# A minibinder against an archaeal SET domain methyltransferase

The starting design was a helical minibinder of 87 residues. It sat on its target, a SET domain-containing protein-lysine N-methyltransferase from a Candidatus Aenigmatarchaeota archaeon, mainly through its fourth helix and the preceding loop, with the first helix alongside. All structures and effects on binding described here were computed, not measured.

Target sequence: MIFAKLKVRNAAGNQKGVFAAENIENGKKMLDFPGKIVPEEKSNPLDLQISKNTVIRASSKNQIDNFLNHSCDPTACVKKKGEVFYLISIKNIKKGDEITFDYDTTDYDNKEFEFSCSCKSLKCRKMIRGFKYLDARQKKKLSRYLIPYLKRIFENQKK

Starting design: MKDKKRAKLLFEMIVDNDLLITGDKEKYEEYRKYVDRIDDVEKVREIAENIKKELEKVDESEFAQKNKMLLKQTFRLIDELLEILDS

Predicted structure:
Amino acid sequence: MIFAKLKVRNAAGNQKGVFAAENIENGKKMLDFPGKIVPEEKSNPLDLQISKNTVIRASSKNQIDNFLNHSCDPTACVKKKGEVFYLISIKNIKKGDEITFDYDTTDYDNKEFEFSCSCKSLKCRKMIRGFKYLDARQKKKLSRYLIPYLKRIFENQKK
Amino acid sequence: MKDKKRAKLLFEMIVDNDLLITGDKEKYEEYRKYVDRIDDVEKVREIAENIKKELEKVDESEFAQKNKMLLKQTFRLIDELLEILDS
Repeated sequence: MIFAKLKVRNAAGNQKGVFAAENIENGKKMLDFPGKIVPEEKSNPLDLQISKNTVIRASSKNQIDNFLNHSCDPTACVKKKGEVFYLISIKNIKKGDEITFDYDTTDYDNKEFEFSCSCKSLKCRKMIRGFKYLDARQKKKLSRYLIPYLKRIFENQKK
Repeated sequence: MKDKKRAKLLFEMIVDNDLLITGDKEKYEEYRKYVDRIDDVEKVREIAENIKKELEKVDESEFAQKNKMLLKQTFRLIDELLEILDS
């Protein structure tokens, strides 16, 4: 389901992205991730990873969450509420702003499909390759935005 | 064929990814039939090579970041499958 006015359109870097079509206050649900559960060993990059072993696969290529781009200084994060995962704003978002989240808060190991980030933030990690490859300082900075299975991994690694 | 189970998995993923990239349902339905006929090596190779040629021509301007990653995965799967079929 979509809970805010959102639009897919051209973004920086000659690619599509998701944009706010209204002002969105901090802490608001924007969408959920409808689809089917797929084993991680059969996953593709469009899938949302929700545990070390499982992903959610979108129902069609045109599902709006497939167009969400990465930022190291994002406007949103993925949170679980009950049994449902939501994209939640983490700052006030103006109409026309791009909706982004940090892929390293959901993906465990993305080294095979790593990419260079050009978000131009002072927080930019430059290479985006999954939570597994973050150092301890980076993991601490992201810790409050981690999807639950990564939060558990992070807490166990502190021990 | 050296590893039929692996070839079958790779081919299924390649065909599924091609549908997600191109949206061509008619080709998908035709190609998908060969998941259960993976021993038809010449035809499976032909399909994998056809998908590779098709994807080399894709206009990435319609892609979000994840679609670019999906394209990369699909090329790597094709290369591995073709290597198995050549063994």

The binder's fourth helix lay across target residues S43 to L46 and the aromatic side chains Y103, F113 and F115. The binder's loop met target K16, while its first helix rested against target K42 and K61. Each candidate was made by mutating the parent sequence, meaning the best design up to that point. Mutation positions always refer to the binder.

## L to I at position 19, R to N at position 76

Versus the parent sequence, this candidate was predicted to bind far worse, and it was dropped. Binder L19 had only grazed target K61, whereas R76 had formed a salt bridge and a backbone hydrogen bond with target E112. Asparagine is shorter and uncharged, but the candidate could not be placed reliably on the target, so neither mutation could be singled out.

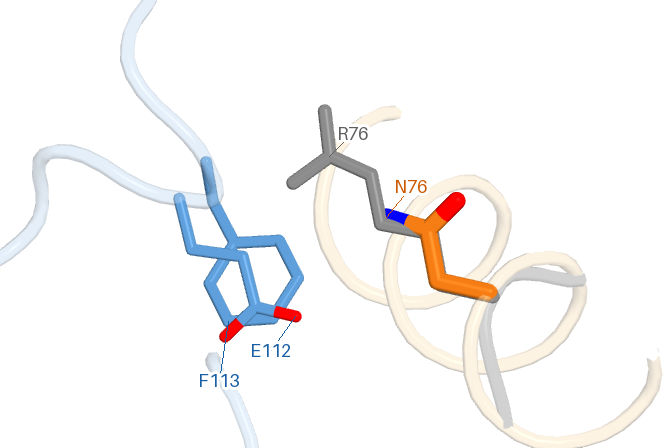
R to N at position 76, overlaid on the parent's pose near target E112 and F113, with the old side chain gray, the new one orange and target residues blue. The close-ups each come from a single predicted structure, whose polar contacts are dashed; a bond that most other predictions lack is treated as absent in the text.

## Q to H at position 65

Predicted binding improved after this mutation, and the candidate became the parent sequence. Glutamine had hydrogen-bonded with target N69 and H70 and packed against target Y103 and F115. Histidine retained only the F115 contact. Its flat ring may have suited that aromatic neighbour, although the contacts alone did not account for the gain.

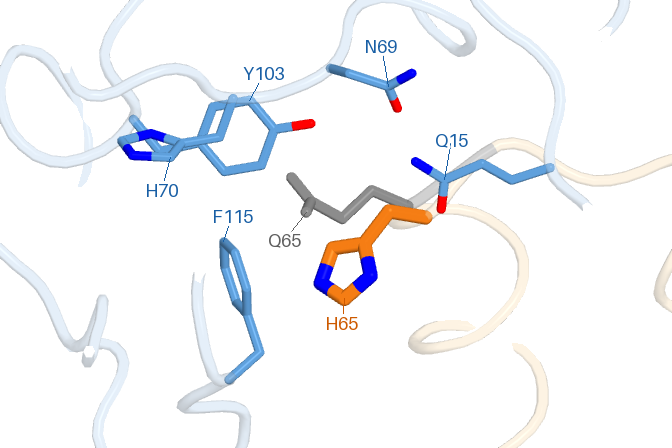
Q to H at position 65, with target Q15, N69, H70, Y103 and F115.

## E to L at position 60, F to M at position 63

With the parent sequence as the baseline, these mutations left predicted affinity about level and were not kept. Binder E60 had brushed target N14, and leucine found no lasting partner. With methionine at 63, the backbone hydrogen bond to target K16 disappeared, as did binder A64's packing on K16. The loop apparently tolerated some loosening.

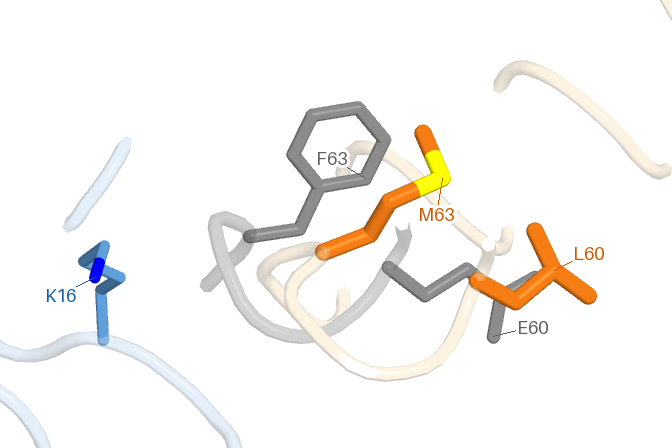
F to M at position 63 and E to L at position 60, with target K16.

## L to A at position 20

The alanine candidate's modelled binding was on par with that of the parent sequence, which was retained. Leucine had packed against target S60, while alanine merely skimmed target K61. Elsewhere, binder L70 regained a contact with target P45. The leucine's bulk seemed to contribute little at this stage.

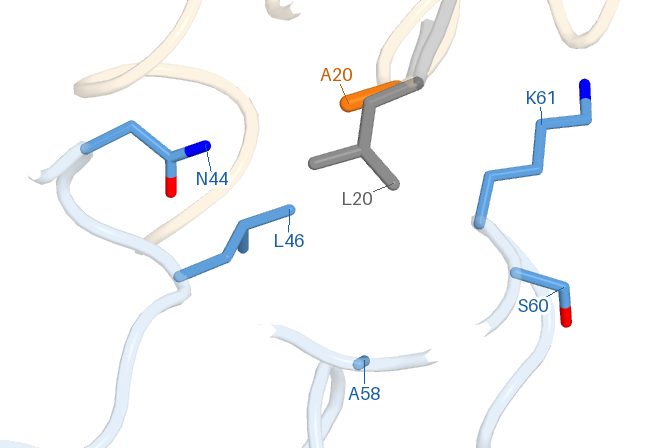
L to A at position 20, with target N44, L46, A58, S60 and K61.

## K to R at position 66, Q to E at position 73

This pair was predicted to bind better than the parent sequence and was carried forward. Lysine had packed against target L46 and Y103. Arginine lay against target P45 and Y103 and hydrogen-bonded to Y103 and the backbones of target L46 and D65, as its branched, donor-rich tip allows. Glutamate at 73 lost the hydrogen bond to target S43 and brought a negative charge near target E112. Arginine was therefore the likelier source of the gain, though it was not tested alone here.

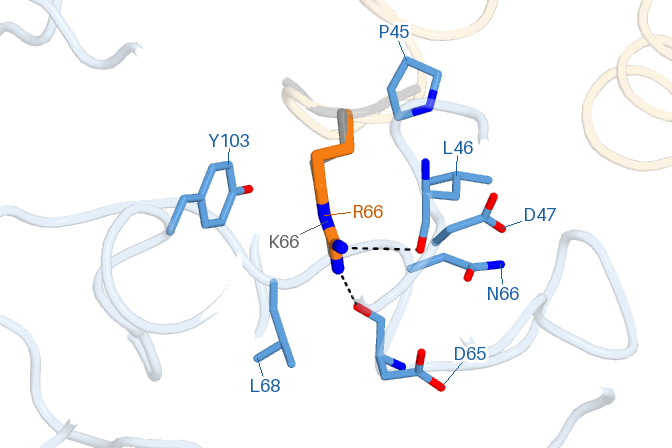
K to R at position 66, with target P45, L46, D47, D65, N66, L68 and Y103.

## A to Y at position 64

Computed binding fell sharply after this mutation, which was discarded. Alanine had nestled against target K16 and F67. Tyrosine kept both and reached target Q15, but binder F63 lost its backbone hydrogen bond to target K16, and binder L20 left target L46 and S60. The large ring probably did not fit without shifting the binder.

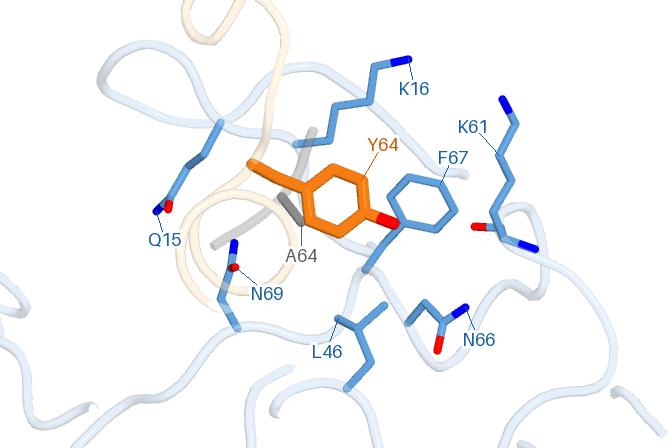
A to Y at position 64, with target Q15, K16, L46, K61, N66, F67 and N69.

## N to Q at position 67, E to Q at position 73

Relative to the parent sequence, these mutations raised predicted affinity, and both were adopted. Asparagine at 67 had scarcely reached the target; glutamine, one methylene longer, packed against target L46 and F67. The return to glutamine at 73 restored the hydrogen bond to the backbone of target S43 and removed the like charge beside target E112. Either change, or both, could have helped.

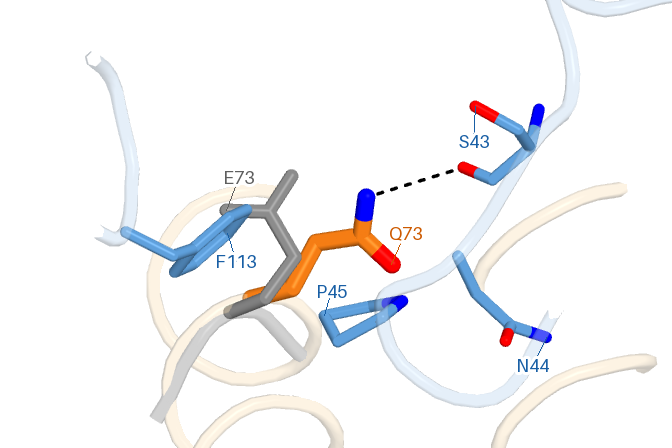
E to Q at position 73, with target S43, N44, P45 and F113.

## L to I at position 19, M to Q at position 69

This candidate's expected binding matched that of the parent sequence, so it was set aside. Isoleucine at 19 stayed as marginal to target K61 as leucine had been. Glutamine at 69 preserved methionine's packing on target P45 and F113 and added a hydrogen bond to the F113 backbone, perhaps offsetting its greater polarity. The tolerance of I19 here pointed to N76 in the first candidate's decline, although the parents differed.

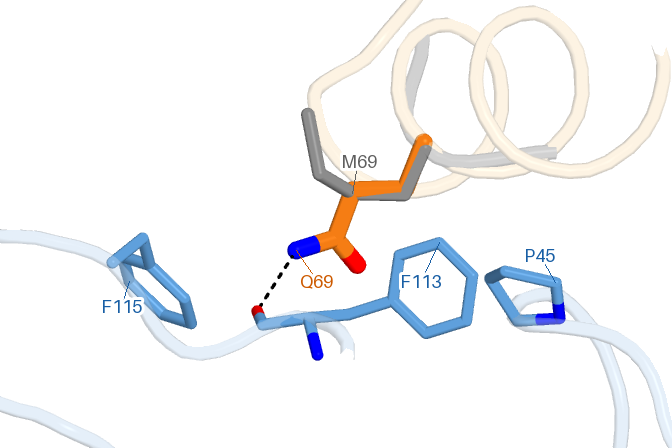
M to Q at position 69, with target P45, F113 and F115.

## I to D at position 21, R to M at position 66

Compared with the parent sequence, this candidate was predicted to bind much more weakly and was rejected. Aspartate turned a glancing contact with target K61 into a salt bridge. Methionine still packed against target P45 and Y103 but could not donate arginine's hydrogen bonds to the backbones of target L46 and D65. Their loss was a plausible cause, though a cost from aspartate could not be excluded.

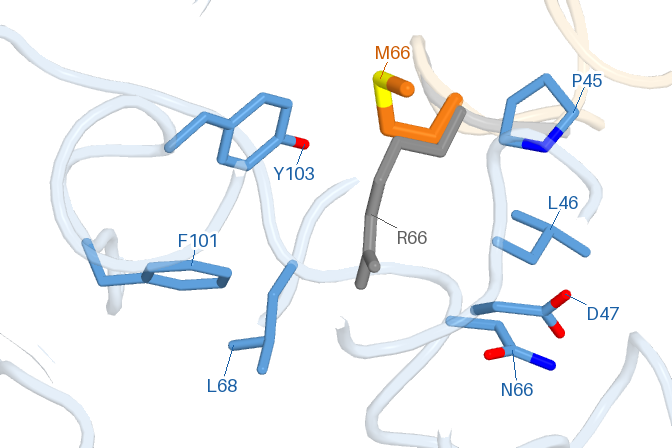
R to M at position 66, with target P45, L46, D47, N66, L68, F101 and Y103.

## R to F at position 76

Predicted binding was essentially unchanged after this mutation, and the parent sequence stood. The salt bridge and hydrogen bond to target E112 gave way to packing on target F113. A positive charge was thus dispensable in the model, possibly because aromatic contact compensated.

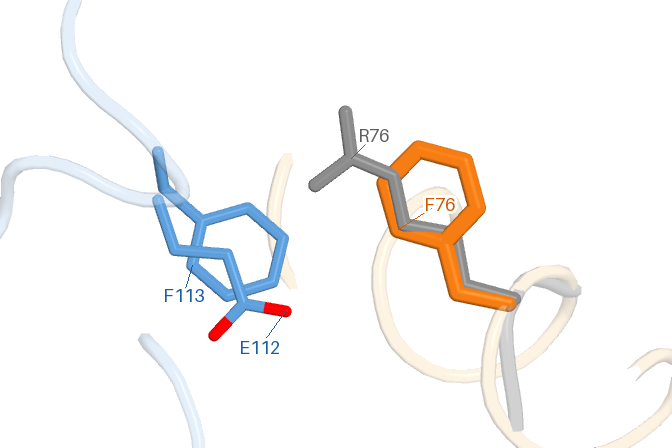
R to F at position 76, with target E112 and F113.

## L to S at position 9, F to E at position 63

Against the parent baseline, these mutations lowered predicted affinity and were not retained. Serine was too short to maintain leucine's packing on target K42. Glutamate at 63 formed a salt bridge with target K16, while the backbone hydrogen bond to K16 passed to binder E62, and binder K68 lost its bond to target N14. Reduced packing, the rearranged loop, or both may have outweighed the new charge pair.

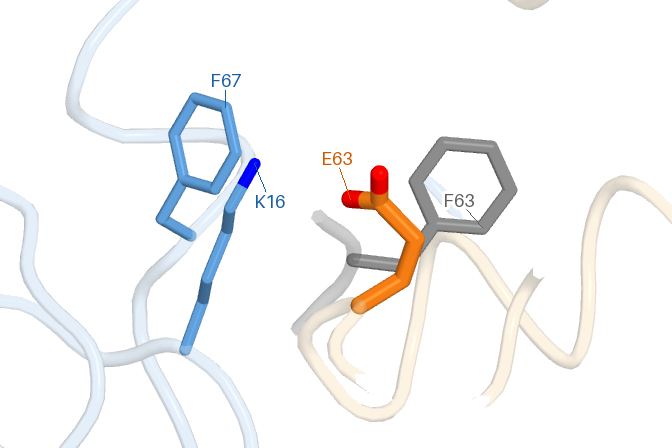
F to E at position 63, with target K16 and F67.

## I to L at position 21

The leucine candidate's computed binding was comparable to that of the parent sequence, which remained in place. Both isomers made only faint contact with target K61, as befitted a conservative exchange at the rim. Binder R66 gained packing on target L46 without evident benefit.

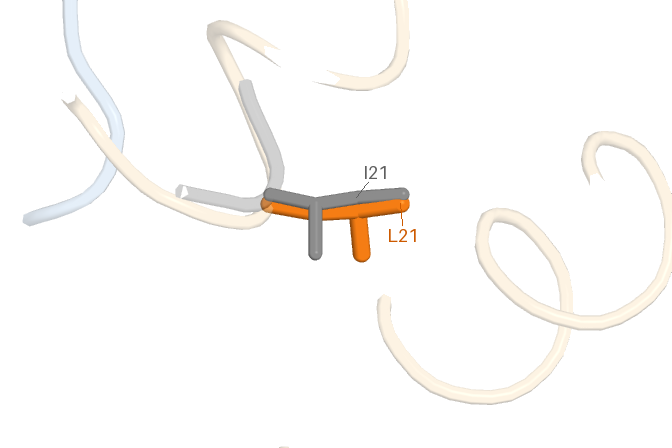
I to L at position 21, with no target residue near enough to be drawn.

## N to H at position 17, I to Y at position 21

Versus the parent sequence, this pair was predicted to bind far less well and was abandoned. Binder N17 had hydrogen-bonded to target N44, whereas histidine only rested against it. Tyrosine packed on target K61, which isoleucine had hardly reached, and binder L20 lost target L46. The larger side chains may have displaced the first helix, but their effects were not separated.

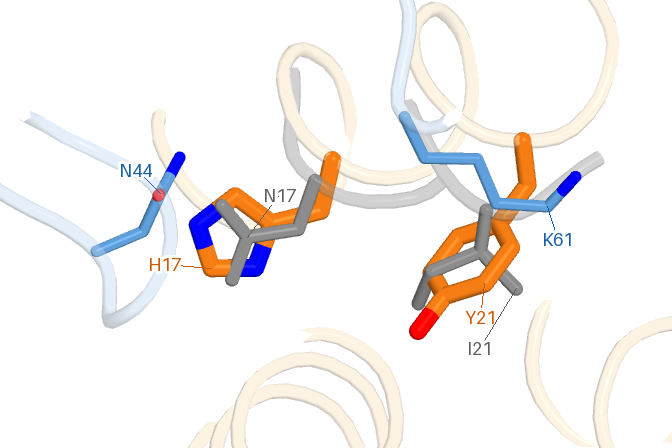
N to H at position 17 and I to Y at position 21, with target N44 and K61.

## Q to V at position 67

Modelled binding dropped steeply after this mutation, so glutamine was kept. Valine still met target L46 but traded target F67 for K61. The hydrogen bonds from binder N17 to target N44 and from binder F63 to target K16 also vanished. Short, branched at the beta carbon and less suited to a helix, valine probably altered how the whole binder was seated.

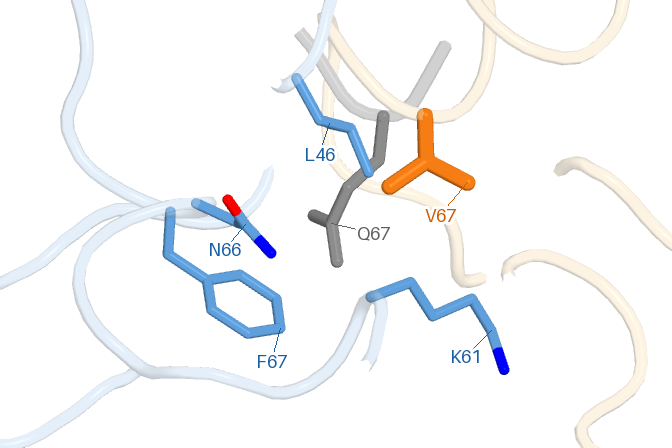
Q to V at position 67, with target L46, K61, N66 and F67.

## S to R at position 61, R to Y at position 76

These mutations held predicted affinity near the parent baseline and were not carried forward. Arginine at 61, like serine, only brushed target K16. Tyrosine at 76 behaved as phenylalanine had, exchanging the bonds to target E112 for packing on target F113. Binder L20 lost target L46 and S60, suggesting that those contacts were not decisive by themselves.

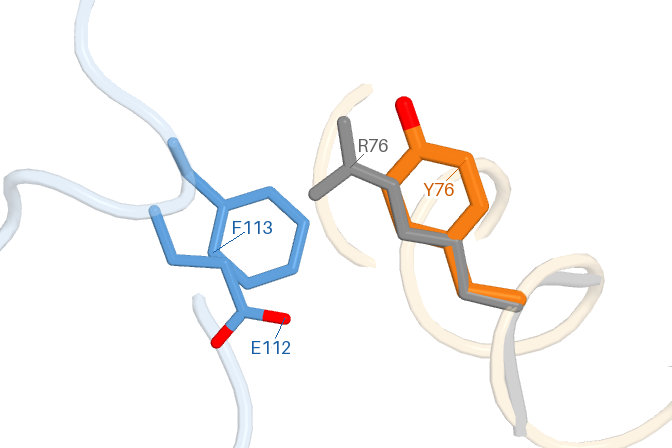
R to Y at position 76, with target E112 and F113.

## The final design and what the target favored

The best design came from N to Q at position 67 with E to Q at position 73. It differed from the start only at binder H65, R66 and Q67, was predicted to bind far better, and had a confidently modelled interface.

Final design: MKDKKRAKLLFEMIVDNDLLITGDKEKYEEYRKYVDRIDDVEKVREIAENIKKELEKVDESEFAHRQKMLLKQTFRLIDELLEILDS

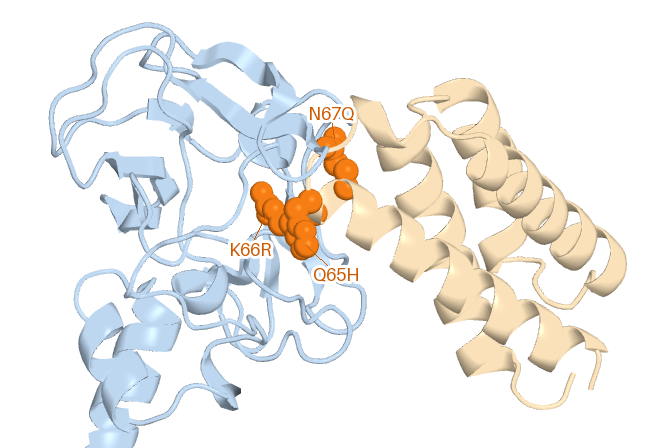
The final complex, with the target pale blue, the binder pale orange and side chains that differ from the start as orange spheres.

The predictions favored an interface centred on binder positions 64 to 67: a small alanine at 64 against target K16 and F67, histidine at 65 beside target F115, arginine at 66 donating hydrogen bonds to the target backbone, and glutamine at 67 reaching target L46 and F67. Binder Q73, bonded to target S43, and N17, bonded to target N44, supported this core, as did L9 against target K42, though none was tested alone.

Methionine or glutamine served at binder position 69, and arginine or an aromatic ring at 76, while 19, 20, 60 and 61 appeared permissive. The predictions argued most clearly against tyrosine at 64 and valine at 67. Paired mutations also cast doubt on methionine at 66, asparagine at 76, and aspartate or tyrosine at 21. New salt bridges to target K16 or K61 did not ensure better predicted binding; the model favored side chains that fitted the central patch while leaving the surrounding contacts in place.